User: The target is a class IV adenylate cyclase from a Spirochaetota bacterium: MLEVEIKSRCSDLDGVKKTIVESGGTFISTEVEEDWYFNHPGRDFGKTDEALRIRKVNDMVFCTYKGPKLGGKTKTRFEKEVQIHDAVAMQEILQKLGFILYGTVQKKRDVYLLNEVTICCDDVKGLGTFVELEMISNNKEEAEKRLFALAEKLGLSDFITTSYLEMVKGE

The starting nanobody is: DVQLQESGGGLVQAGGSLRLSCAASGSFYRFYVVGWWRQAPGKEREFVARILRNGAKDLADSVKGRFTISIDSAENTLALQMNRLKPEDTAVYYCFALRRGEYWGQGTQVTVSS

Modelled complex:
């Protein structure tokens, strides 16, 4: 099972949301997310293709590690996520271990489900508005075709592969 | 890499009770939706109960007042308490979670005898 994702810039989130609902999509939640990304001077996660993040989402906190992409054709990664209760204490632990706060991303995310596709309509502080389409599939190429076809129906055409963290850092 | 494992199914007489549990790797609060669906022989899989990440709960009309859904944060389990069971509740019950797509457990059999 592969997690497949595409992302597009979008200047008209309200129009996209309307089209999702008209197409039979279901609104799931609105989430306020604040992500703290950490790097380590001795490993340089930008070069190793790793990520370490504390995510505050509404009143919940998660710590997540993502390893390098495992294959050239897929975005599959080792990933571990644990819920924690104290973001500041975890940041202090990481800093004592030599990690540094590298960047932050703040967003408001509206989540929809349409068929097997999760659609996230994001308003990202300082970066603008985006739509992410995500699904799980046994066939990456078929899933990509489905996601791009749905994105076209939503009027999306400005696709990007840059992460929000990379955009914040000017990468 | 999300794994869902159901337990608590079995044989029970009509009017009885069962409690289903679902374990997941990591916190259930990381999912947008968690819940239970069921499939009786020869029928399509049907919705039973769900919890949204904001805490809102929905139950199918056929089980309202008899079934209760909850997350036990201490044990990190999703539970379905089933009371006043009827033969019509006989089905395979599946744990369900949604985040980047749909995740399903392997199912646990519930059989309600008359």
């Amino acid at each position: 099972m592969l997690e497949v994702e595409i992302k597009s810039r979008c200047s008209d989130l309200d129009g996209v949301k309307k089209t999702i609902v008209e197409s039979g999509g279901t609104f799931i939640s609105t989430e306020v997310e604040e992500d703290w990304y950490f790097n380590h001077p001795g490993r340089d996660f930008g070069k190793t293709d790793e990520a370490l993040r504390i995510r505050k989402v509404n009143d919940m906190v998660f710590c997540t590690y993502k390893g390098p992409k495992l294959g050239g054709k897929t975005k599959t990664r080792f990933e571990k996520e644990v819920q924690i209760h104290d973001a500041v204490a975890m940041q202090e632990i990481l800093q004592k271990l030599g990690f540094i706060l590298y960047g932050t991303v703040q967003k408001k995310r509206d989540v929809y489900l349409l068929n097997e596709v999760t659609i996230c309509c994001d308003d990202v502080k300082g970066l603008g508005t985006f739509v992410e389409l995500e699904m799980i599939s046994n066939n990456k190429e078929e899933a990509e075709k489905r996601l791009f076809a749905l994105a076209e129906k939503l009027g999306l055409s400005d696709f990007i592969t840059t992460s929000y963290l990379e955009m914040v850092k000017g990468e | 890499d999300v794994q869902l494992q159901e337990s608590g199914g079995g044989l029970v007489q009509a009017g009885g009770s069962l409690r289903l549990s679902c374990a997941a790797s990591g916190s259930f609060y990381r999912f947008y939706v968690v819940g239970w669906w069921r499939q009786a022989p020869g029928k399509e899989r049907e919705f039973v109960a769900r919890i949204l990440r904001n805490g809102a709960k929905d139950l199918a009309d056929s089980v309202k007042g008899r079934f209760t859904i909850s997350i036990d944060s201490a044990e990190n389990t999703l539970a379905l308490q089933m009371n006043r069971l009827k033969p019509e509740d006989t089905a395979v019950y599946y744990c369900f979670a949604l985040r980047r797509g749909e995740y399903w457990g392997q199912g646990t059999q519930v059989t309600v005898s008359s």

How does it sit?

Expert: It lies across the target's strands. With each chain numbered sequentially, CDR1's Y29 rests on target M60, F62 and Q83, and its Y32 on target E31, V111 and T118. CDR2's R53 forms a salt bridge with target E31, while CDR3's R100 reaches target E3, E5 and E134. All structures and binding effects here are computed, not measured.

User: What does Y32Q/G101A/E102A do?

Expert: The modelled interface deteriorates. Binder Y32 gives up its ring, while 101 and 102 had only grazed the target. The design has no reliable placement, and no one mutation can be blamed.

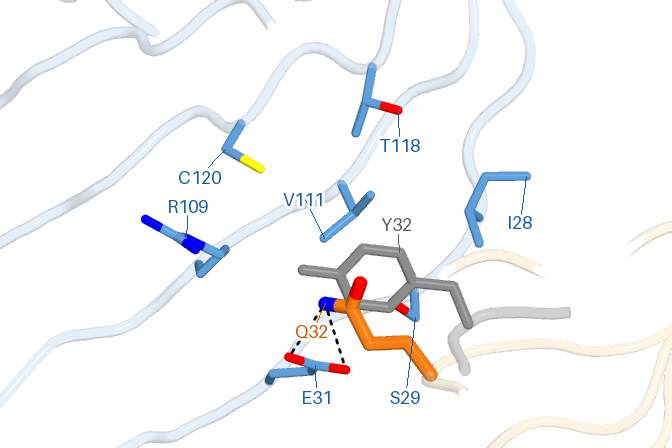
Y32Q near target E31, V111 and T118, with the old side chain gray, the new orange and target residues blue. Throughout, dashed lines are the polar contacts of just the one model drawn; only those that persist from model to model count as bonds in the text.

User: And G101L alone?

Expert: Predicted affinity falls. The glycine lies beside target E116, T118 and I136. Leucine may crowd them or restrict the loop's backbone, though its placement is uncertain.

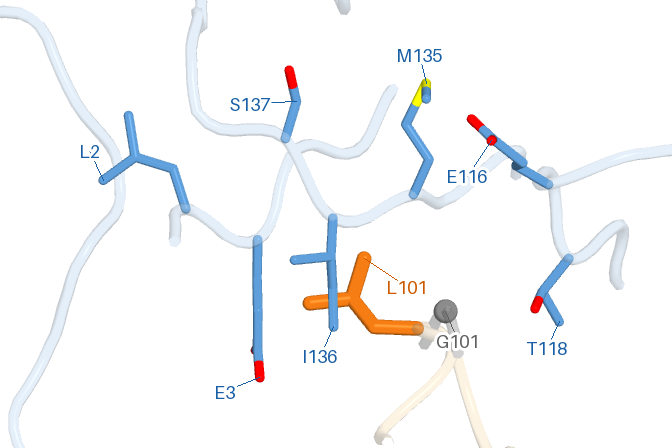
G101L laid onto the reference pose, near target E116, T118 and I136.

User: What about E102I?

Expert: The modelled interface improves, making this the reference, the design to build on. Glutamate only skimmed target L113, whereas isoleucine settles against it, plausibly a better hydrophobic match. Binder Y32 loses contact with target T118.

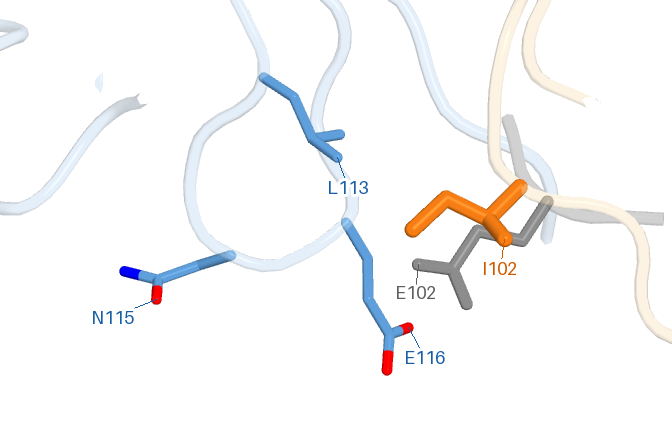
E102I beside target L113, N115 and E116.

User: How does R53M/R99H/G101M fare?

Expert: It is less likely to bind, by the model. The binder's arginines take with them salt bridges to target E31, E79 and E81, though H99 hydrogen-bonds to the last. Binder M101 reaches target E3 and I136, and the nanobody shifts. Lost charge pairing may contribute.

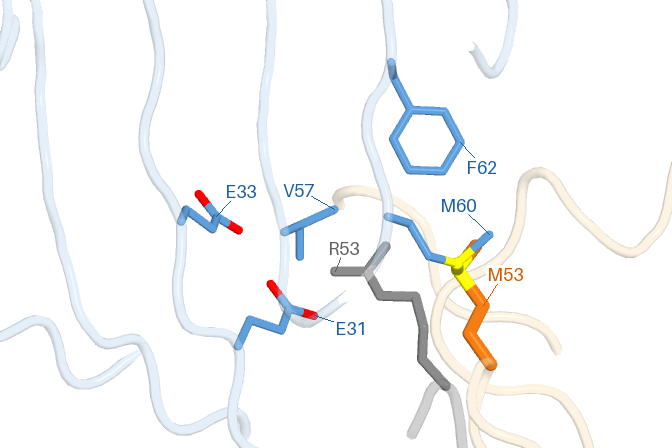
R53M near target E31, V57 and M60.

User: And Y29K/R30T/Y32I?

Expert: Predicted affinity falls sharply, and no dependable pose emerges. The tyrosines covered target M60, Q83, E31 and V111, while binder R30 hardly engaged, so losing the rings is the likelier cause.

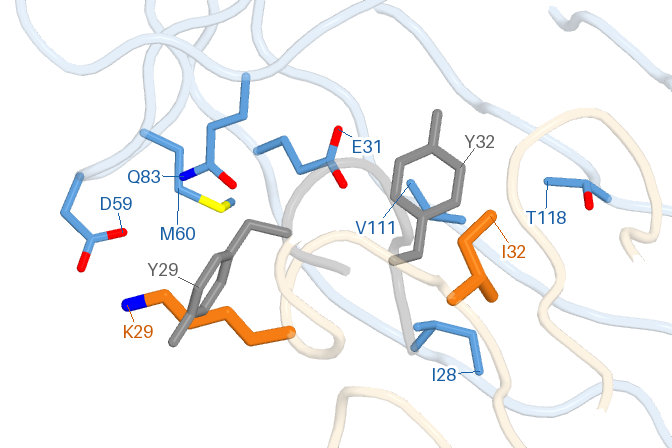
Y32I and Y29K near target E31, M60, Q83 and V111.

User: What about V33A/L52V/N54S?

Expert: This is predicted to be advantageous, and all three carry forward. Contact with target I28 passes from binder position 33 to V52, and S54 brushes target N58. Binder Y32 gains target R109 and binder I102 gains target E116, although R100 loses a backbone hydrogen bond. Smaller side chains may let the loops settle closer.

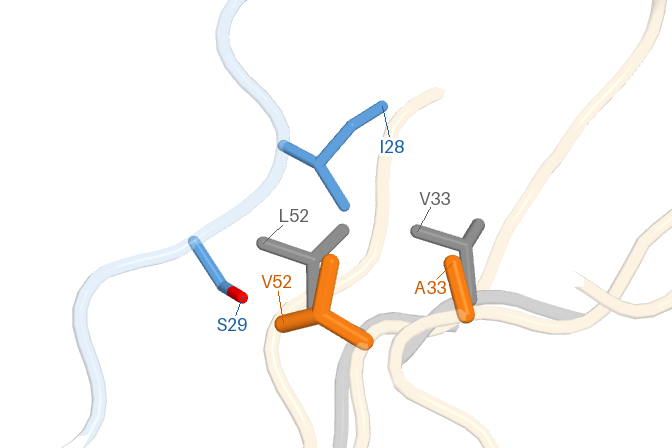
L52V and V33A beside target I28 and S29.

User: Does Y29F matter?

Expert: It is predicted to be tolerated, with no clear gain, so the reference keeps Y29. Phenylalanine still covers target M60 but loses Q83, suggesting the hydroxyl adds little.

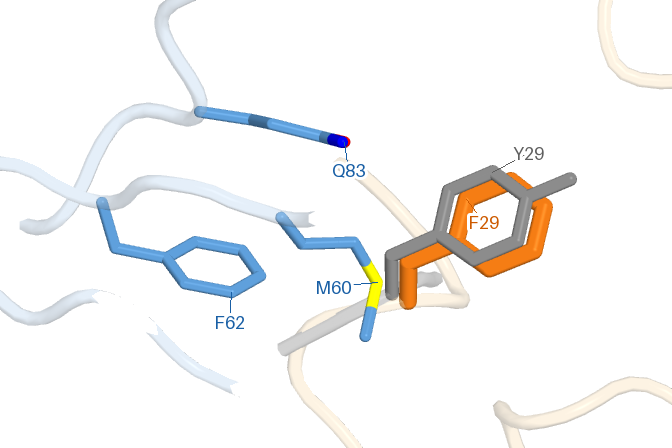
Y29F near target M60, F62 and Q83.

User: What happens with R53Y/I102S/Y103F?

Expert: The modelled interface deteriorates greatly, leaving no trustworthy pose. The mutations remove the charge paired with target E31, the hydrophobic chain against target L113 and the hydroxyl available to target E3. Any could matter.

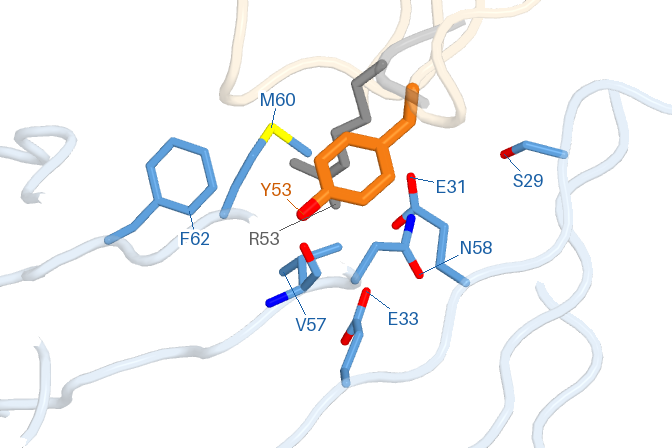
R53Y laid onto the reference pose, near target E31 and M60.

User: And L98F/R100Y/G101L?

Expert: Binding is far less likely, by the model. Binder F98 loses leucine's fit against target I28 and L113, and Y100 trades salt bridges with target E3 and E79 for contact with E81. Binder L101 meets target I136 but drops the backbone hydrogen bond to T118. The nanobody shifts, shedding CDR1 contacts.

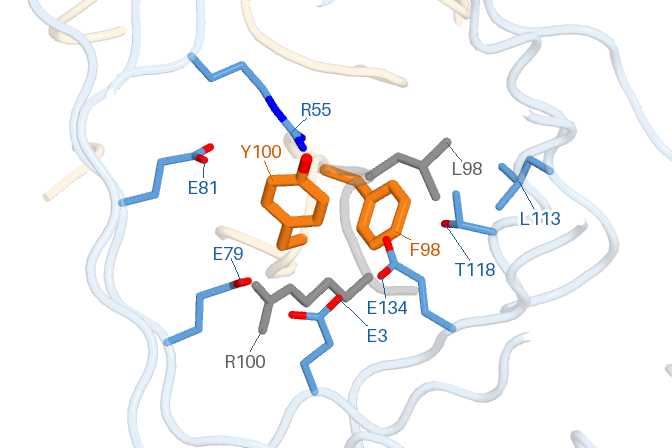
R100Y and L98F near target E3, E81 and L113.

User: What does F28L/L98I/R100H do?

Expert: Predicted affinity rises greatly, giving a new reference. Binder H100 fits against target E3 and E134, hydrogen-bonds to E3 and pairs backbones with target I136. Arginine's salt bridges go, but so does its repulsion from target K66. Binder I98 keeps leucine's partners and position 28 stays off the interface, so histidine plausibly matters most, though it is not tested alone.

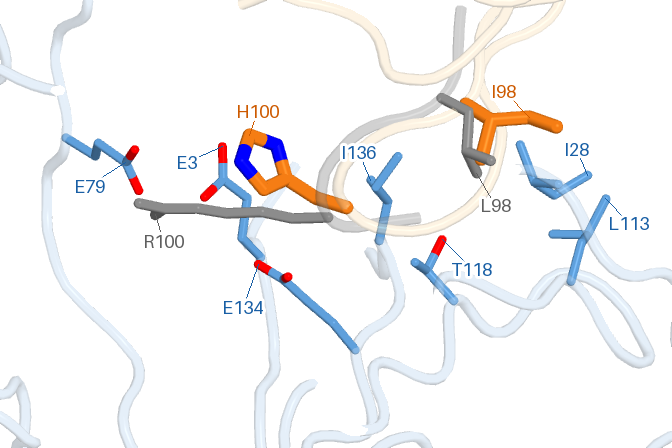
R100H and L98I near target E3, L113, E134 and I136.

User: How about Y32L?

Expert: It is predicted to be damaging. Leucine keeps target E31 and V111 and adds I28 and S29, but loses R109, T118 and C120. It apparently cannot span this patch as a flat ring does.

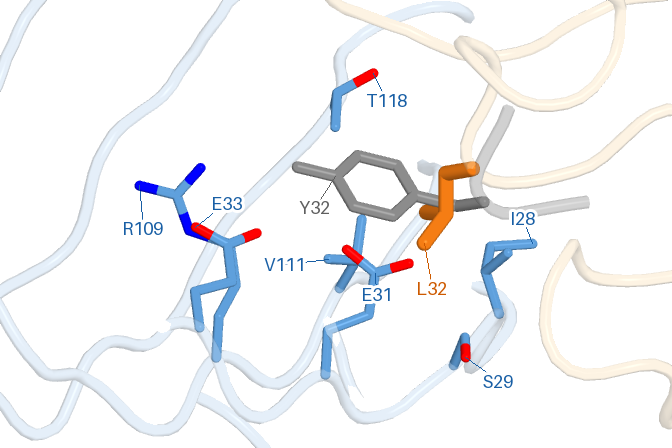
Y32L near target I28, E31, R109 and V111.

User: And Y32M/H100L/G101K?

Expert: Predicted affinity falls steeply. The binder loses its ring over target V111, histidine's hydrogen bond to target E3 and glycine's flexibility beside target T118. The new contacts are too uncertain to interpret.

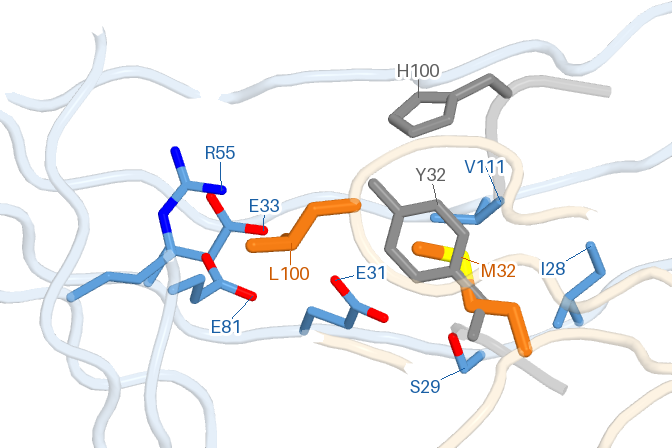
Y32M and H100L near target E31, R55, E81 and V111.

User: What about Y29N/R30H/G101A?

Expert: The modelled interface deteriorates markedly. Binder N29 and H30 gain hydrogen bonds to target Q83 and E81, and A101 keeps its bond to target T118, so local contacts do not explain it. Losses elsewhere might, including binder H100's backbone pairing with target I136.

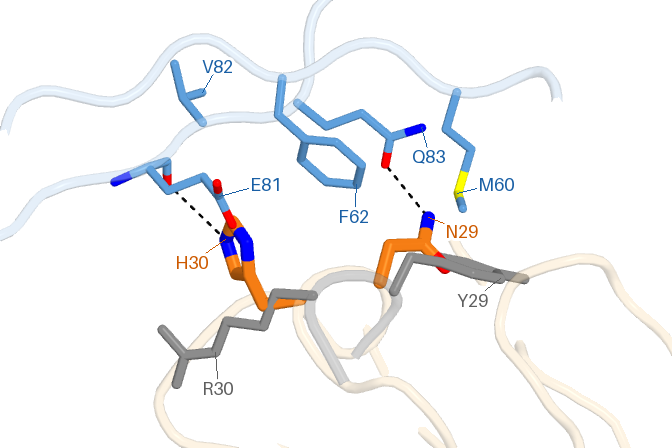
Y29N and R30H near target M60, E81 and Q83.

User: How does R50L/G101R/I102L do?

Expert: It is predicted to be severely damaging. Binder L50 lets go of target I28, R101 loses the backbone bond to target T118, and L102 only grazes target L113. Binder H100's backbone pairing disappears again, suggesting a less well seated CDR3.

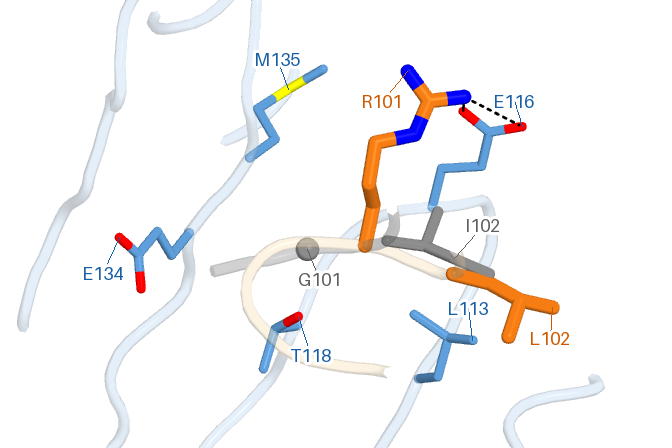
G101R and I102L near target L113, E116 and T118.

User: And S27D/Y32S/H100F?

Expert: The model makes it much less likely to bind. Binder D27 loses the hydrogen bond to target Q83, and S32 replaces broad ring contact with a hydrogen bond to target E31. Binder F100 still meets target E3 and E134 but lacks histidine's hydrogen bonds, probably a poor trade beside acidic residues.

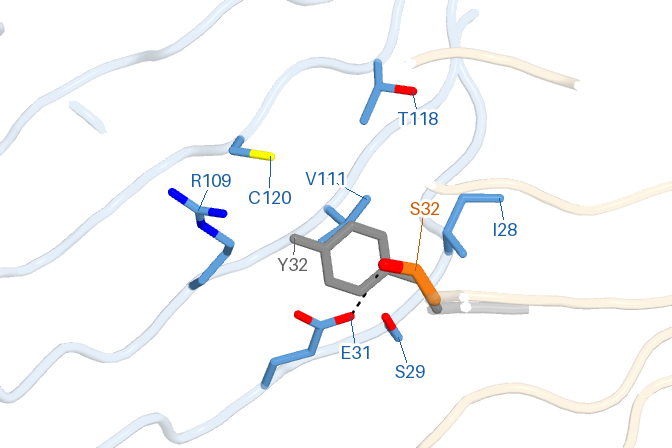
Y32S near target E31, R109 and V111.

User: What does Y32F do?

Expert: Predicted affinity is about unchanged, and Y32 stays. Phenylalanine covers the same patch, losing only the hydrogen bond to target R109. Set beside Y32L, this suggests the ring matters more than the hydroxyl.

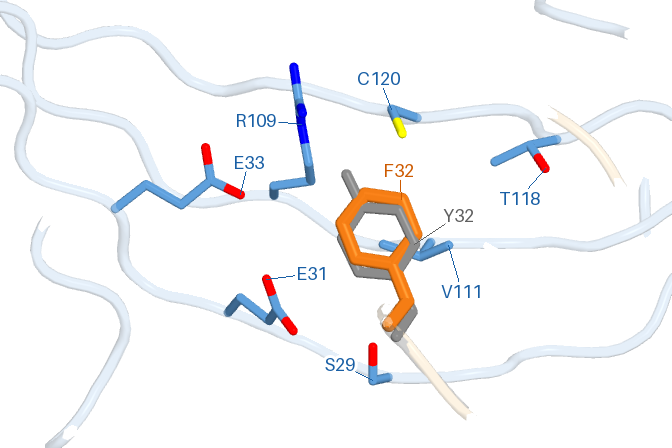
Y32F near target R109, V111, T118 and C120.

User: And I98L/G101Y/Y103A?

Expert: The modelled interface deteriorates badly. Binder L98 loses target L113, and A103 leaves target I136. Binder Y101 takes over that contact but forfeits the backbone bond to target T118. Its bulk may displace the loop, as H100 also loses its hydrogen bond to target E3.

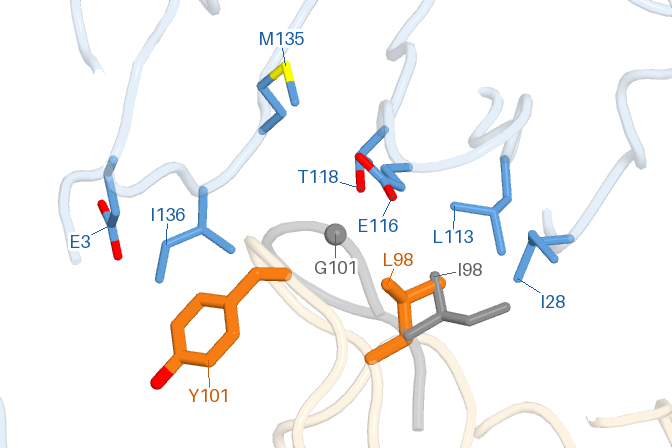
G101Y and I98L near target I28, L113, T118 and I136.

User: Which design comes out best?

Expert: The one carrying F28L/V33A/L52V/N54S/L98I/R100H/E102I, with a confidently modelled interface and predicted affinity far above the start: DVQLQESGGGLVQAGGSLRLSCAASGSLYRFYAVGWWRQAPGKEREFVARIVRSGAKDLADSVKGRFTISIDSAENTLALQMNRLKPEDTAVYYCFAIRHGIYWGQGTQVTVSS

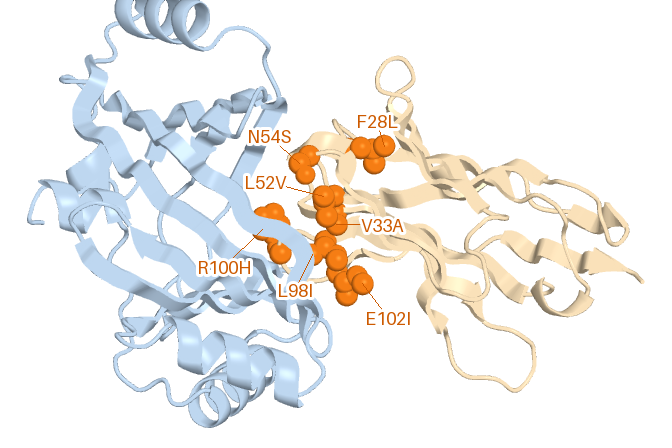
The final complex, target pale blue and binder pale orange, with side chains that differ from the start as orange spheres.

User: So what does this target want?

Expert: The predictions favor aromatic rings at binder 29, over target M60, and at binder 32, across target R109, V111 and C120. Tyrosine or phenylalanine serves at either. They favor branched hydrophobic residues at binder 52, 98 and 102 against target I28 and L113, with binder R50 also on I28 and binder R53 paired with target E31. In CDR3, they favor H100 beside target E3 and E134, with backbone hydrogen bonds from the loop to target I136 and T118.

They disfavor removing the ring at binder 32, and every design replacing G101 fares worse, though only leucine is tried alone. The preferences at binder 50, 52, 53, 98 and 100 rest on combined mutations and are less certain.